User: The target is a CENP-V/GFA domain-containing protein from Alphaproteobacteria: MIRAMGGGCQCGRVRYTAEVEPEEAYLCHCRMCRKATGGVSIAYSNAPPEKVTWHSEPDWYQSSPIAHRPFCSHCGTPLGFAFLDGKGNIDITVGSFDDPTPFRPSKNYATESMLTAWTDTRHLPGMTSAENPNVVKRWEDAGLEPPE

The starting design is an 89-residue minibinder: GMLKILHEALKVLGEVLKEGKASPAQAAELDKLISEAEAEAGKMDSSSEAVKEIVKTIAKMRRLFQKKQYSRMSKAAGSLHAFAANNVN

A model of the two together, with the target as the first chain:
């Protein structure tokens, strides 16, 4: 069920209210998400861009030819992920919501990179980055091959 | 309405936290926005549990404003914005 949920960075400079489905959260295990967050995996929830209200603008870092990531430059909190083309949903880090307890992982992405000594969620549905059409198509449109 | 007032307060608080302090103009704007939120809550049904929570949180925002604790004020205002979006139709 879609709910309006609030969150933001550790220092309070960046705040959002997002209309999300907490029970449809997911994990991404890819290397770029690990480097962006410092975690062995990262939980996201997503919403269409028009369903996310940034009460104050985040900072944006272009993390690859196809994507950029909102964060707070004052305190370092990683807030999400979005494709540069503006198509598709914005991913918001579950840990940046004020109340993360309703969120439930329902699936995995980038399972080829899962660090099972730390986090093993293979009991959930999953796909590799090469199987993910949202990733593959955008890399192809950029004239590049997705990293493995 | 309440959602617009809180959004505007969060916008000002974001600027304050980026700069590290509130200018006299920013402090005056926040004071005005808190007063508007208090007035909006006063129009609501005081017997409603949701309205009681709104009033309580606005009082917290006022106290944090007086203590110049803008980071905590931003978190309180943000939490109230999401709460109001779910509970004020």
């Amino acid at each position: 069920m879609i709910r309006a949920m609030g969150g933001g960075c550790q220092c309070g400079r960046v705040r959002y209210t997002a209309e999300v489905e907490p029970e449809e959260a997911y994990l991404c295990h890819c290397r770029m998400c690990r480097k962006a967050t410092g975690g062995v995996s990262i939980a996201y929830s997503n919403a269409p861009p028009e369903k996310v209200t940034w009460h104050s603008e985040p900072d944006w870092y272009q993390s690859s030819p196809i994507a950029h990531r909102p964060f707070c430059s004052h305190c370092g909190t990683p807030l999400g992920f979005a494709f540069l083309d503006g198509k598709g949903n914005i991913d918001i880090t579950v840990g940046s919501f004020d109340d993360p307890t309703p969120f439930r992982p329902s699936k995995n992405y980038a399972t080829e990179s899962m660090l099972t000594a730390w986090t093993d969620t293979r009991h959930l549905p999953g796909m590799t980055s090469a199987e993910n059409p949202n990733v593959v198509k955008r890399w192809e449109d950029a004239g590049l091959e997705p990293p493995e | 309405g309440m959602l617009k007032i809180l959004h505007e307060a969060l916008k000002v608080l974001g600027e304050v936290l980026k700069e590290g302090k509130a200018s006299p103009a920013q402090a005056a704007e926040l004071d005005k926005l808190i007063s508007e939120a208090e007035a909006e809550a006063g129009k609501m049904d005081s017997s409603s549990e949701a309205v009681k929570e709104i009033v309580k949180t606005i009082a917290k925002m006022r106290r944090l404003f007086q203590k110049k604790q803008y980071s905590r004020m931003s978190k309180a205002a943000g939490s109230l914005h999401a709460f109001a979006a779910n509970n004020v139709n």

Where do they meet?

Advisor: Binder helices 1 and 4 lie against the target's Cys9 to Arg13 loop, its loop residue His55, and strand residues including Ala4, Met5, Arg15 and Thr17. Every structure and outcome here is a computed prediction, not a laboratory measurement.

User: True or false: the binder mutant p.Lys75His+p.Gly78Glu binds less tightly than the starting design.

Advisor: True, it is predicted to bind far less tightly. In helix 4, Lys75 hydrogen-bonds to the backbone of target Gln10, and Gly78 grazes target Arg15. The mutant has no reliable placement. Glutamate may need more room than glycine leaves, but either substitution could be responsible.

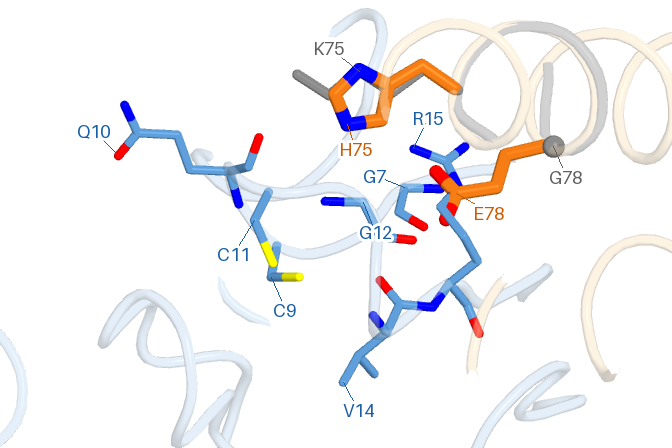
Binder p.Lys75His+p.Gly78Glu overlaid on the earlier pose, with old side chains gray, new ones orange and target residues, including Gln10 and Arg15, blue. Dashes in these pictures mark polar contacts in a single prediction; the description keeps to bonds found in a majority of the models.

User: Will p.Lys11Met+p.Ser71Pro+p.Ala82Ser let the binder engage the target more strongly?

Advisor: No, far less strongly, by prediction. Binder Lys11 only brushes target His55, but Ser71 hydrogen-bonds to the target's Cys11 backbone and Ala82 rests on its Met5. No dependable pose remains. Proline cannot supply serine's hydroxyl, which may contribute.

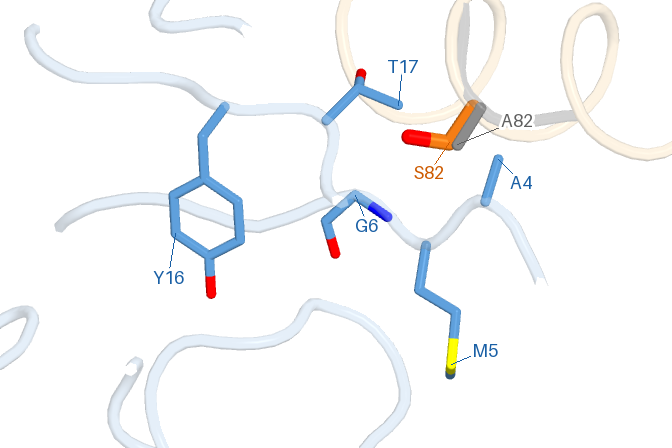
Binder p.Ala82Ser overlaid on the earlier pose near target Ala4 and Met5.

User: Would p.Gly78Pro+p.Ala82Gly hurt the binder's grip?

Advisor: Yes, the modelled grip weakens greatly, and the pose becomes uncertain. Proline in mid-helix tends to kink the backbone, while glycine at 82 removes the methyl that meets target Met5. Either could unsettle helix 4.

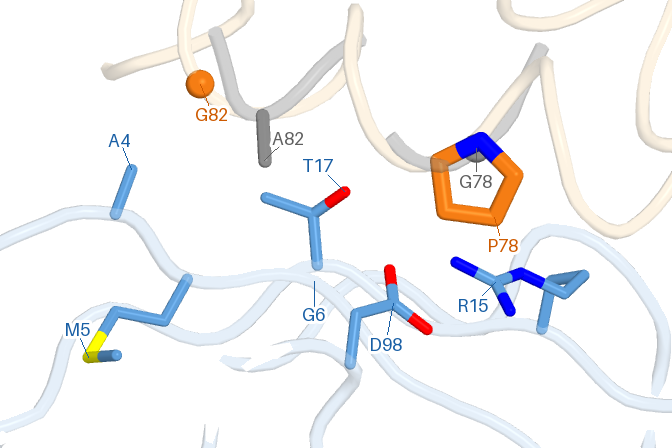
Binder p.Gly78Pro+p.Ala82Gly overlaid on the earlier pose near target Met5 and Arg15.

User: Does p.Arg72Lys+p.Lys75His favour or disfavour binding?

Advisor: It favours predicted binding, and this mutant becomes the working design. Neither residue at binder position 72 contacts the target consistently, and His75 keeps the hydrogen bond to the target's Gln10 backbone, so the contacts leave the gain unexplained. Since histidine is tolerated here, Glu78 looks the likelier problem in the first mutant.

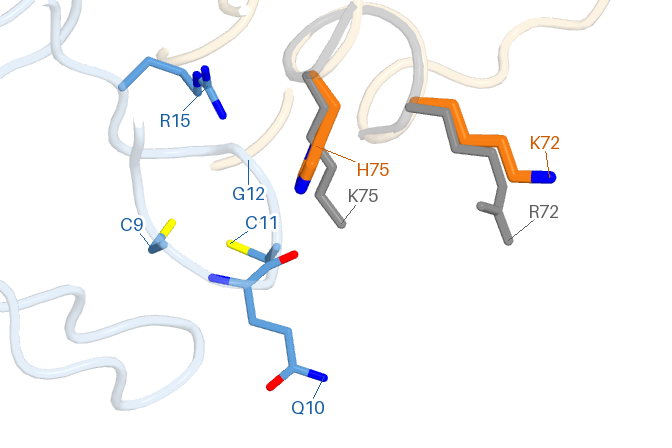
Binder p.Arg72Lys+p.Lys75His near target Gln10 and Cys11.

User: Does p.Gly14Ile+p.Leu17Val+p.Ala82Tyr improve binding?

Advisor: No, predicted binding is far worse. In helix 1, Gly14 skims target Arg13 and Ser56, and Leu17 leans on target Gly12 and Arg13. The mutant cannot be placed reliably. Added bulk at 14 or 82 might push the helices away, though the effects are inseparable.

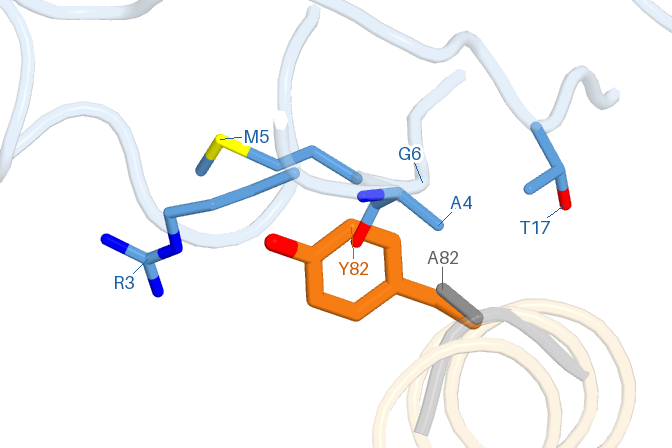
Binder p.Ala82Tyr from the triple mutant, overlaid on the earlier pose near target Ala4 and Met5.

User: Does p.Ala82Tyr alone reduce affinity?

Advisor: Yes, predicted affinity falls. Binder Ala82 touches only target Met5, whereas tyrosine also reaches Ala4 and Gly6 and hydrogen-bonds to target Asp98. More contact need not mean a better fit, and the ring may be too bulky here. The milder loss suggests that the helix 1 substitutions add to the preceding mutant's decline.

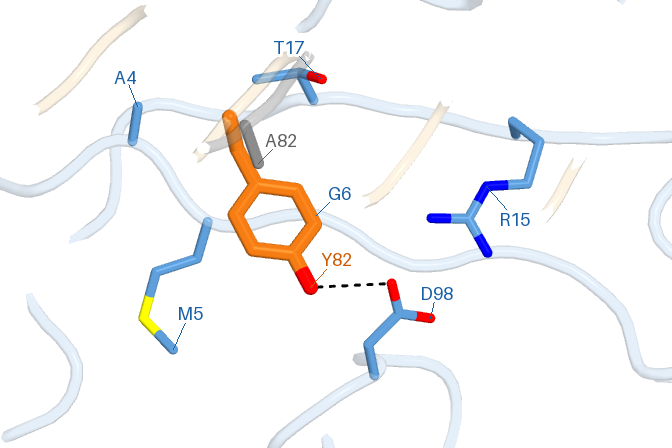
Binder p.Ala82Tyr beside target Ala4, Met5, Gly6 and Asp98.

User: True or false: p.Ser74Leu+p.Ala82Leu binds less tightly than the working design.

Advisor: True, far less tightly in the prediction, with no settled pose. Binder Ser74 nestles against target Gly12 and hydrogen-bonds to its backbone. Leucine has no hydroxyl for that bond, and crowding is plausible at both positions.

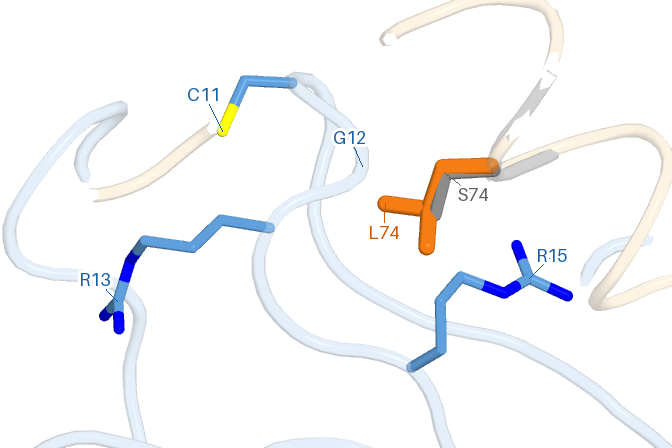
Binder p.Ser74Leu overlaid on the earlier pose near target Gly12.

User: Will p.Leu17Arg+p.Ala85Gly strengthen engagement?

Advisor: No, it is expected to weaken greatly, and the placement is unreliable. Arginine puts a positive charge where binder Leu17 meets target Arg13, inviting repulsion. Binder Ala85 has only a glancing contact with target Ala4, but glycine could loosen the helix.

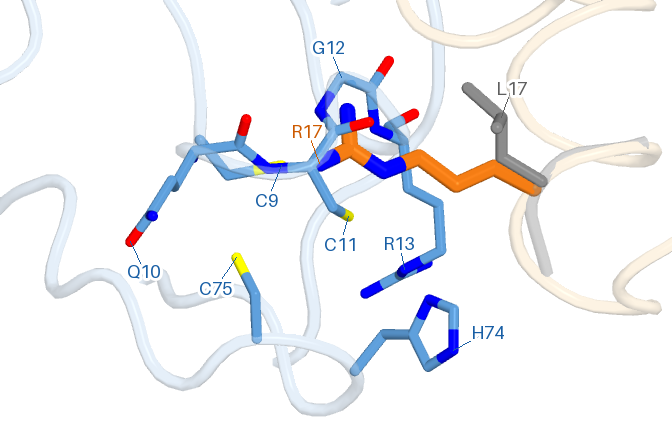
Binder p.Leu17Arg overlaid on the earlier pose near target Gly12 and Arg13.

User: Would p.Leu17Glu+p.Ser74Asn+p.His75Val hurt the grip?

Advisor: Yes, severely, according to the prediction, which finds no trustworthy pose. All three positions face one target loop: binder Leu17 covers Gly12 and Arg13, while binder Ser74 and His75 bond to the backbone of Gly12 and Gln10. Changing them together probably removes too much support.

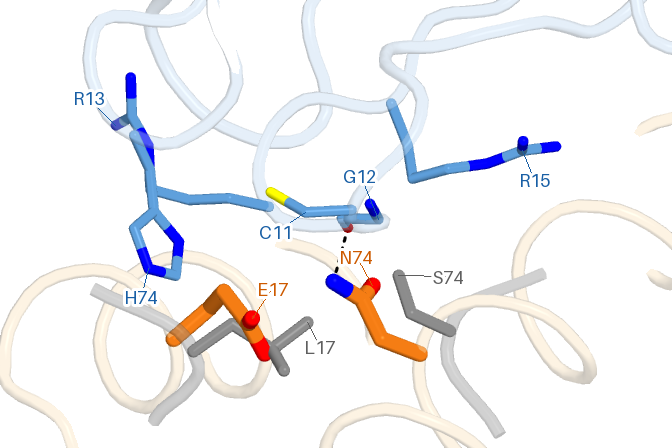
Binder p.Leu17Glu+p.Ser74Asn near target Gly12 and Arg13.

User: Does p.Leu10Gln+p.Ser71Ala favour or disfavour binding?

Advisor: It strongly disfavours modelled binding, leaving the pose in doubt. Binder Leu10 offers a nonpolar surface to target Arg15 and His55, and glutamine makes it polar. Alanine at 71 drops the hydroxyl that bonds to target Cys11. Either loss could matter.

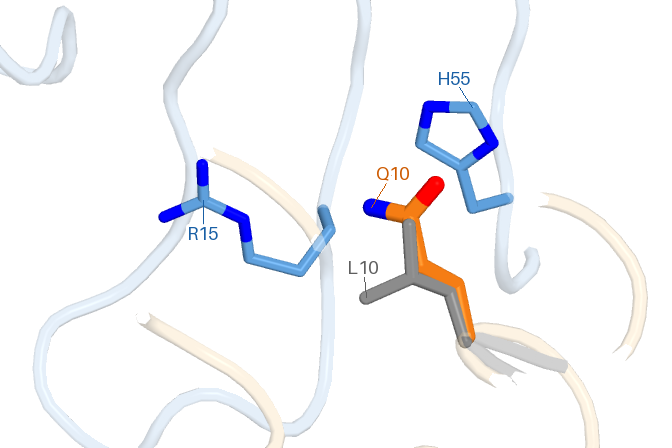
Binder p.Leu10Gln overlaid on the earlier pose near target Arg15 and His55.

User: Does p.Leu17Ile improve binding?

Advisor: Yes, predicted binding improves, and Ile17 joins the working design. Binder Leu17 contacts target Gly12 and Arg13; isoleucine keeps both and adds Cys11. Branching closer to the backbone apparently fits this loop better at the same size and nonpolar character.

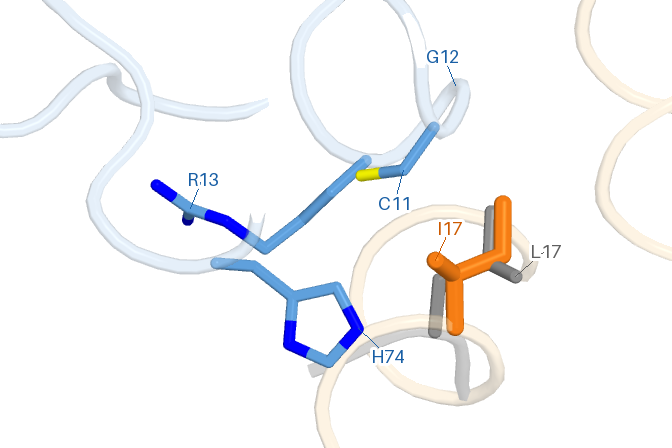
Binder p.Leu17Ile beside target Cys11, Gly12 and Arg13.

User: Does p.Lys18Glu+p.Arg63Lys+p.His75Tyr reduce affinity?

Advisor: No, computed affinity rises, and all three carry forward. Binder His75 by now only skims the target's loop, whereas Tyr75 hydrogen-bonds to the backbone of target Cys9 and Gln10 and lies against Gln10 and Gly12. Binder Glu18 touches target Arg13 as lysine does, but without the like charge. Position 63, in helix 3, makes no lasting contact. Tyrosine is a plausible contributor, though its effect is not isolated.

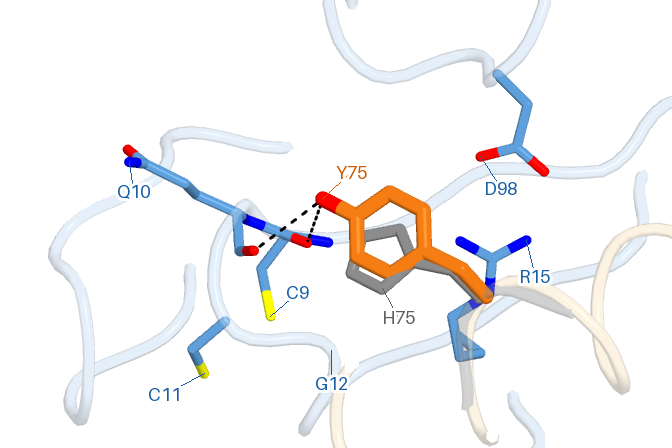
Binder p.His75Tyr beside target Cys9, Gln10 and Gly12.

User: True or false: p.Leu10Ala+p.Ile17Leu binds less tightly than the working design.

Advisor: True, predicted binding is weaker. Binder Ala10 keeps target His55 but loses leucine's contact with Arg15 and a backbone hydrogen bond to target Ser56. Restoring binder Leu17 gives up target Cys11, undoing the earlier gain, so alanine's own cost is unclear.

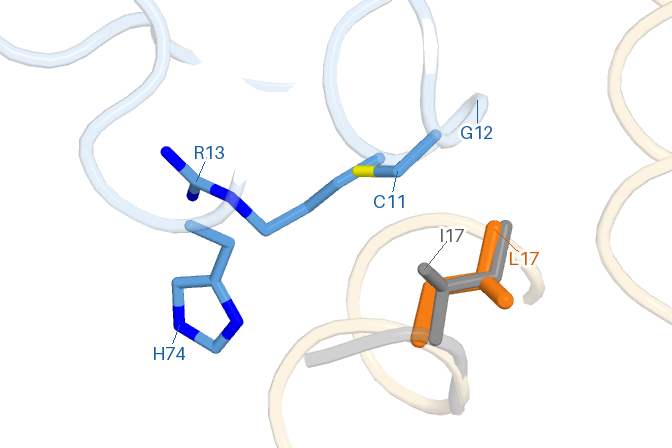
Binder p.Ile17Leu beside target Cys11, Gly12 and Arg13.

User: Will p.Ile17Glu+p.Ser74Asp make engagement stronger?

Advisor: No, far weaker in the prediction, with no credible placement. Target Arg13 might seem to invite acids, but binder Ile17 supplies nonpolar contact, and Ser74 donates a hydrogen bond to the target's Gly12 backbone. Charged carboxylates probably serve neither role.

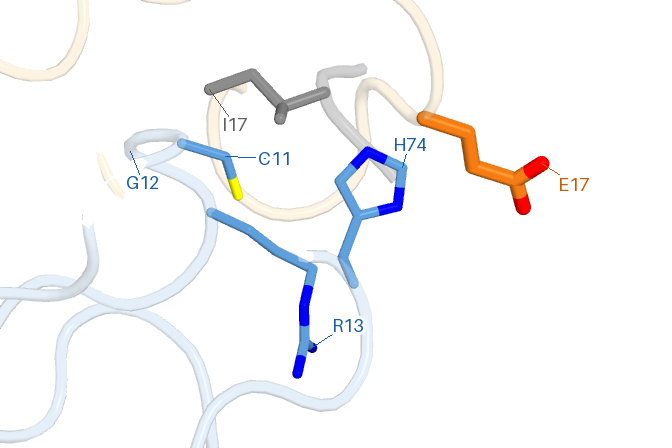
Binder p.Ile17Glu overlaid on the earlier pose near target Cys11, Gly12 and Arg13.

User: Would p.Gly78Asn hurt the grip?

Advisor: Yes, this single substitution greatly weakens predicted binding and leaves no clear pose. Binder Gly78 hardly meets target Arg15, yet having no side chain may be what lets helix 4 lie close. That also fits the losses in the mutants carrying Glu78 or Pro78.

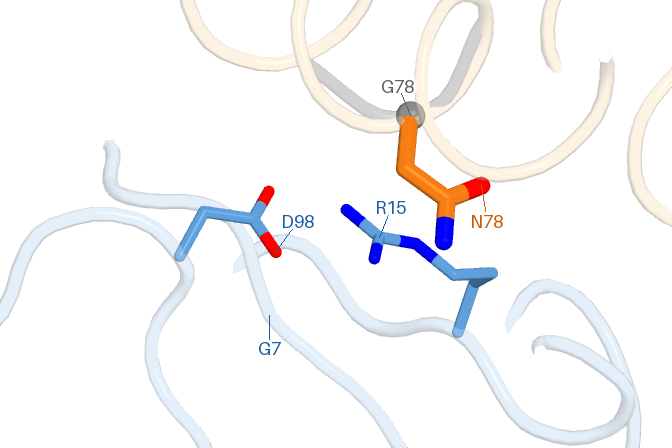
Binder p.Gly78Asn overlaid on the earlier pose near target Gly7, Arg15 and Asp98.

User: Does p.Leu10Met+p.Glu18Gln favour or disfavour binding?

Advisor: Neither: predicted binding is about level, and the working design stays. Binder Met10 preserves contact with target Arg15 and His55 but lacks the backbone bond to Ser56. Binder Gln18 keeps touching target Arg13 and adds a hydrogen bond to it. Both may be tolerated, or their effects may cancel.

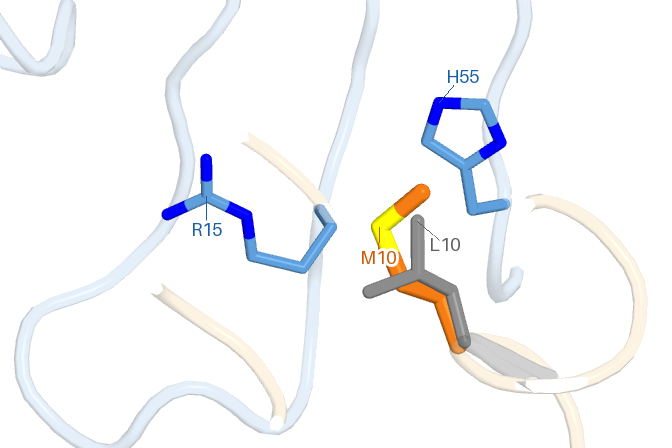
Binder p.Leu10Met beside target Arg15 and His55.

User: Does p.Ser74Glu+p.Ala82Gly improve binding?

Advisor: No, modelled binding is far worse, and the position on the target becomes uncertain. Glutamate puts a long, charged side chain where binder Ser74 fits against target Gly12, and glycine strips away the methyl facing target Met5. Both could contribute.

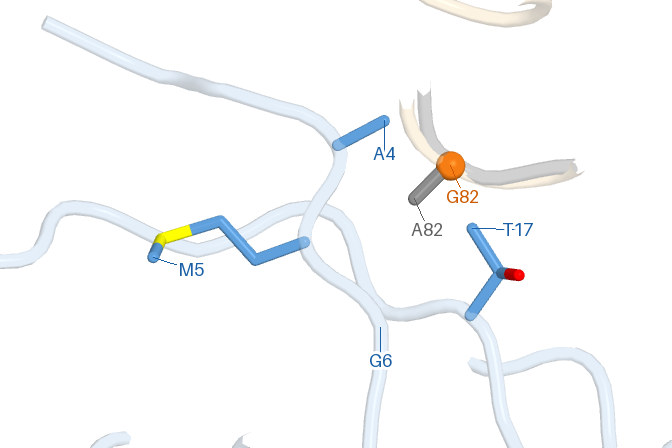
Binder p.Ala82Gly overlaid on the earlier pose near target Ala4 and Met5.

User: Does p.Ile17Val+p.Tyr75Glu reduce affinity?

Advisor: Yes, predicted affinity decreases. Binder Val17 retains isoleucine's contacts with target Cys11, Gly12 and Arg13. Binder Glu75 loses tyrosine's hold on the loop and brings a negative charge near target Asp98, making it the likelier cause.

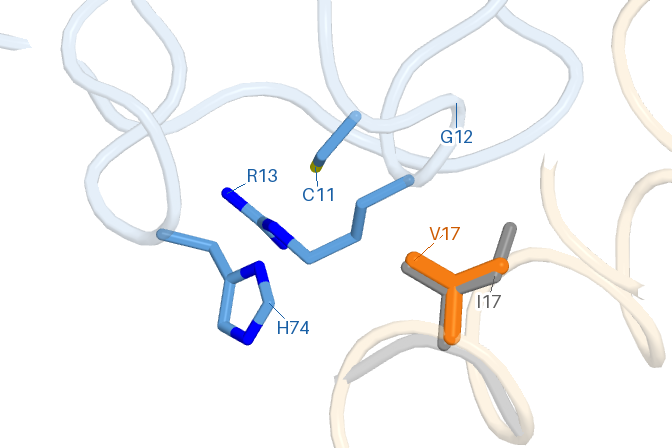
Binder p.Ile17Val beside target Cys11, Gly12 and Arg13.

User: Which design is best overall?

Advisor: The working design, which differs from the start by p.Leu17Ile+p.Lys18Glu+p.Arg63Lys+p.Arg72Lys+p.Lys75Tyr. It is predicted to bind far better than the start, with a confidently modelled interface.

Its sequence is: GMLKILHEALKVLGEVIEEGKASPAQAAELDKLISEAEAEAGKMDSSSEAVKEIVKTIAKMRKLFQKKQYSKMSYAAGSLHAFAANNVN

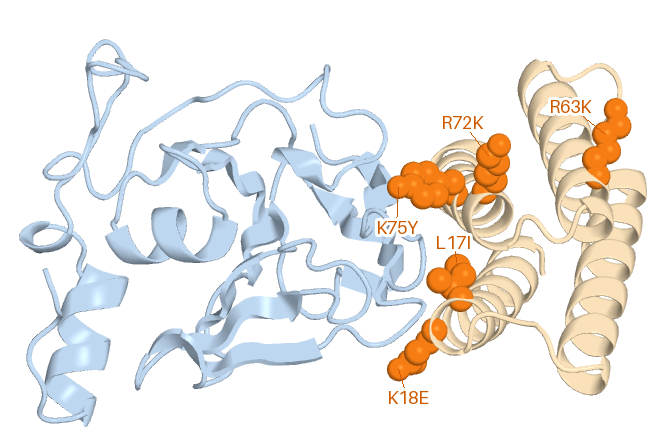
The final complex, with the target pale blue, the binder pale orange and side chains that differ from the start as orange spheres.

User: What does this target want from a binder?

Advisor: The predictions favour a close fit around the target's Cys9 to Arg13 loop: nonpolar, branched isoleucine at binder position 17, and Ser71, Ser74 and Tyr75 hydrogen-bonding to the loop's backbone. The serines are only ever replaced alongside other residues, but every such mutant fares far worse.

They also favour leucine or perhaps methionine at binder position 10, against target Arg15 and His55, and accept glutamate or glutamine at 18, beside target Arg13. Helix 4 appears to need glycine at 78 and a small alanine at 82. Binder His7, His81 and Asn86 hydrogen-bond to target His55, Thr17 and Ala4 respectively, though no mutant tests them.

The predictions argue against charge at binder position 17, larger side chains at 74, 78 or 82, and an acid at 75 near target Asp98.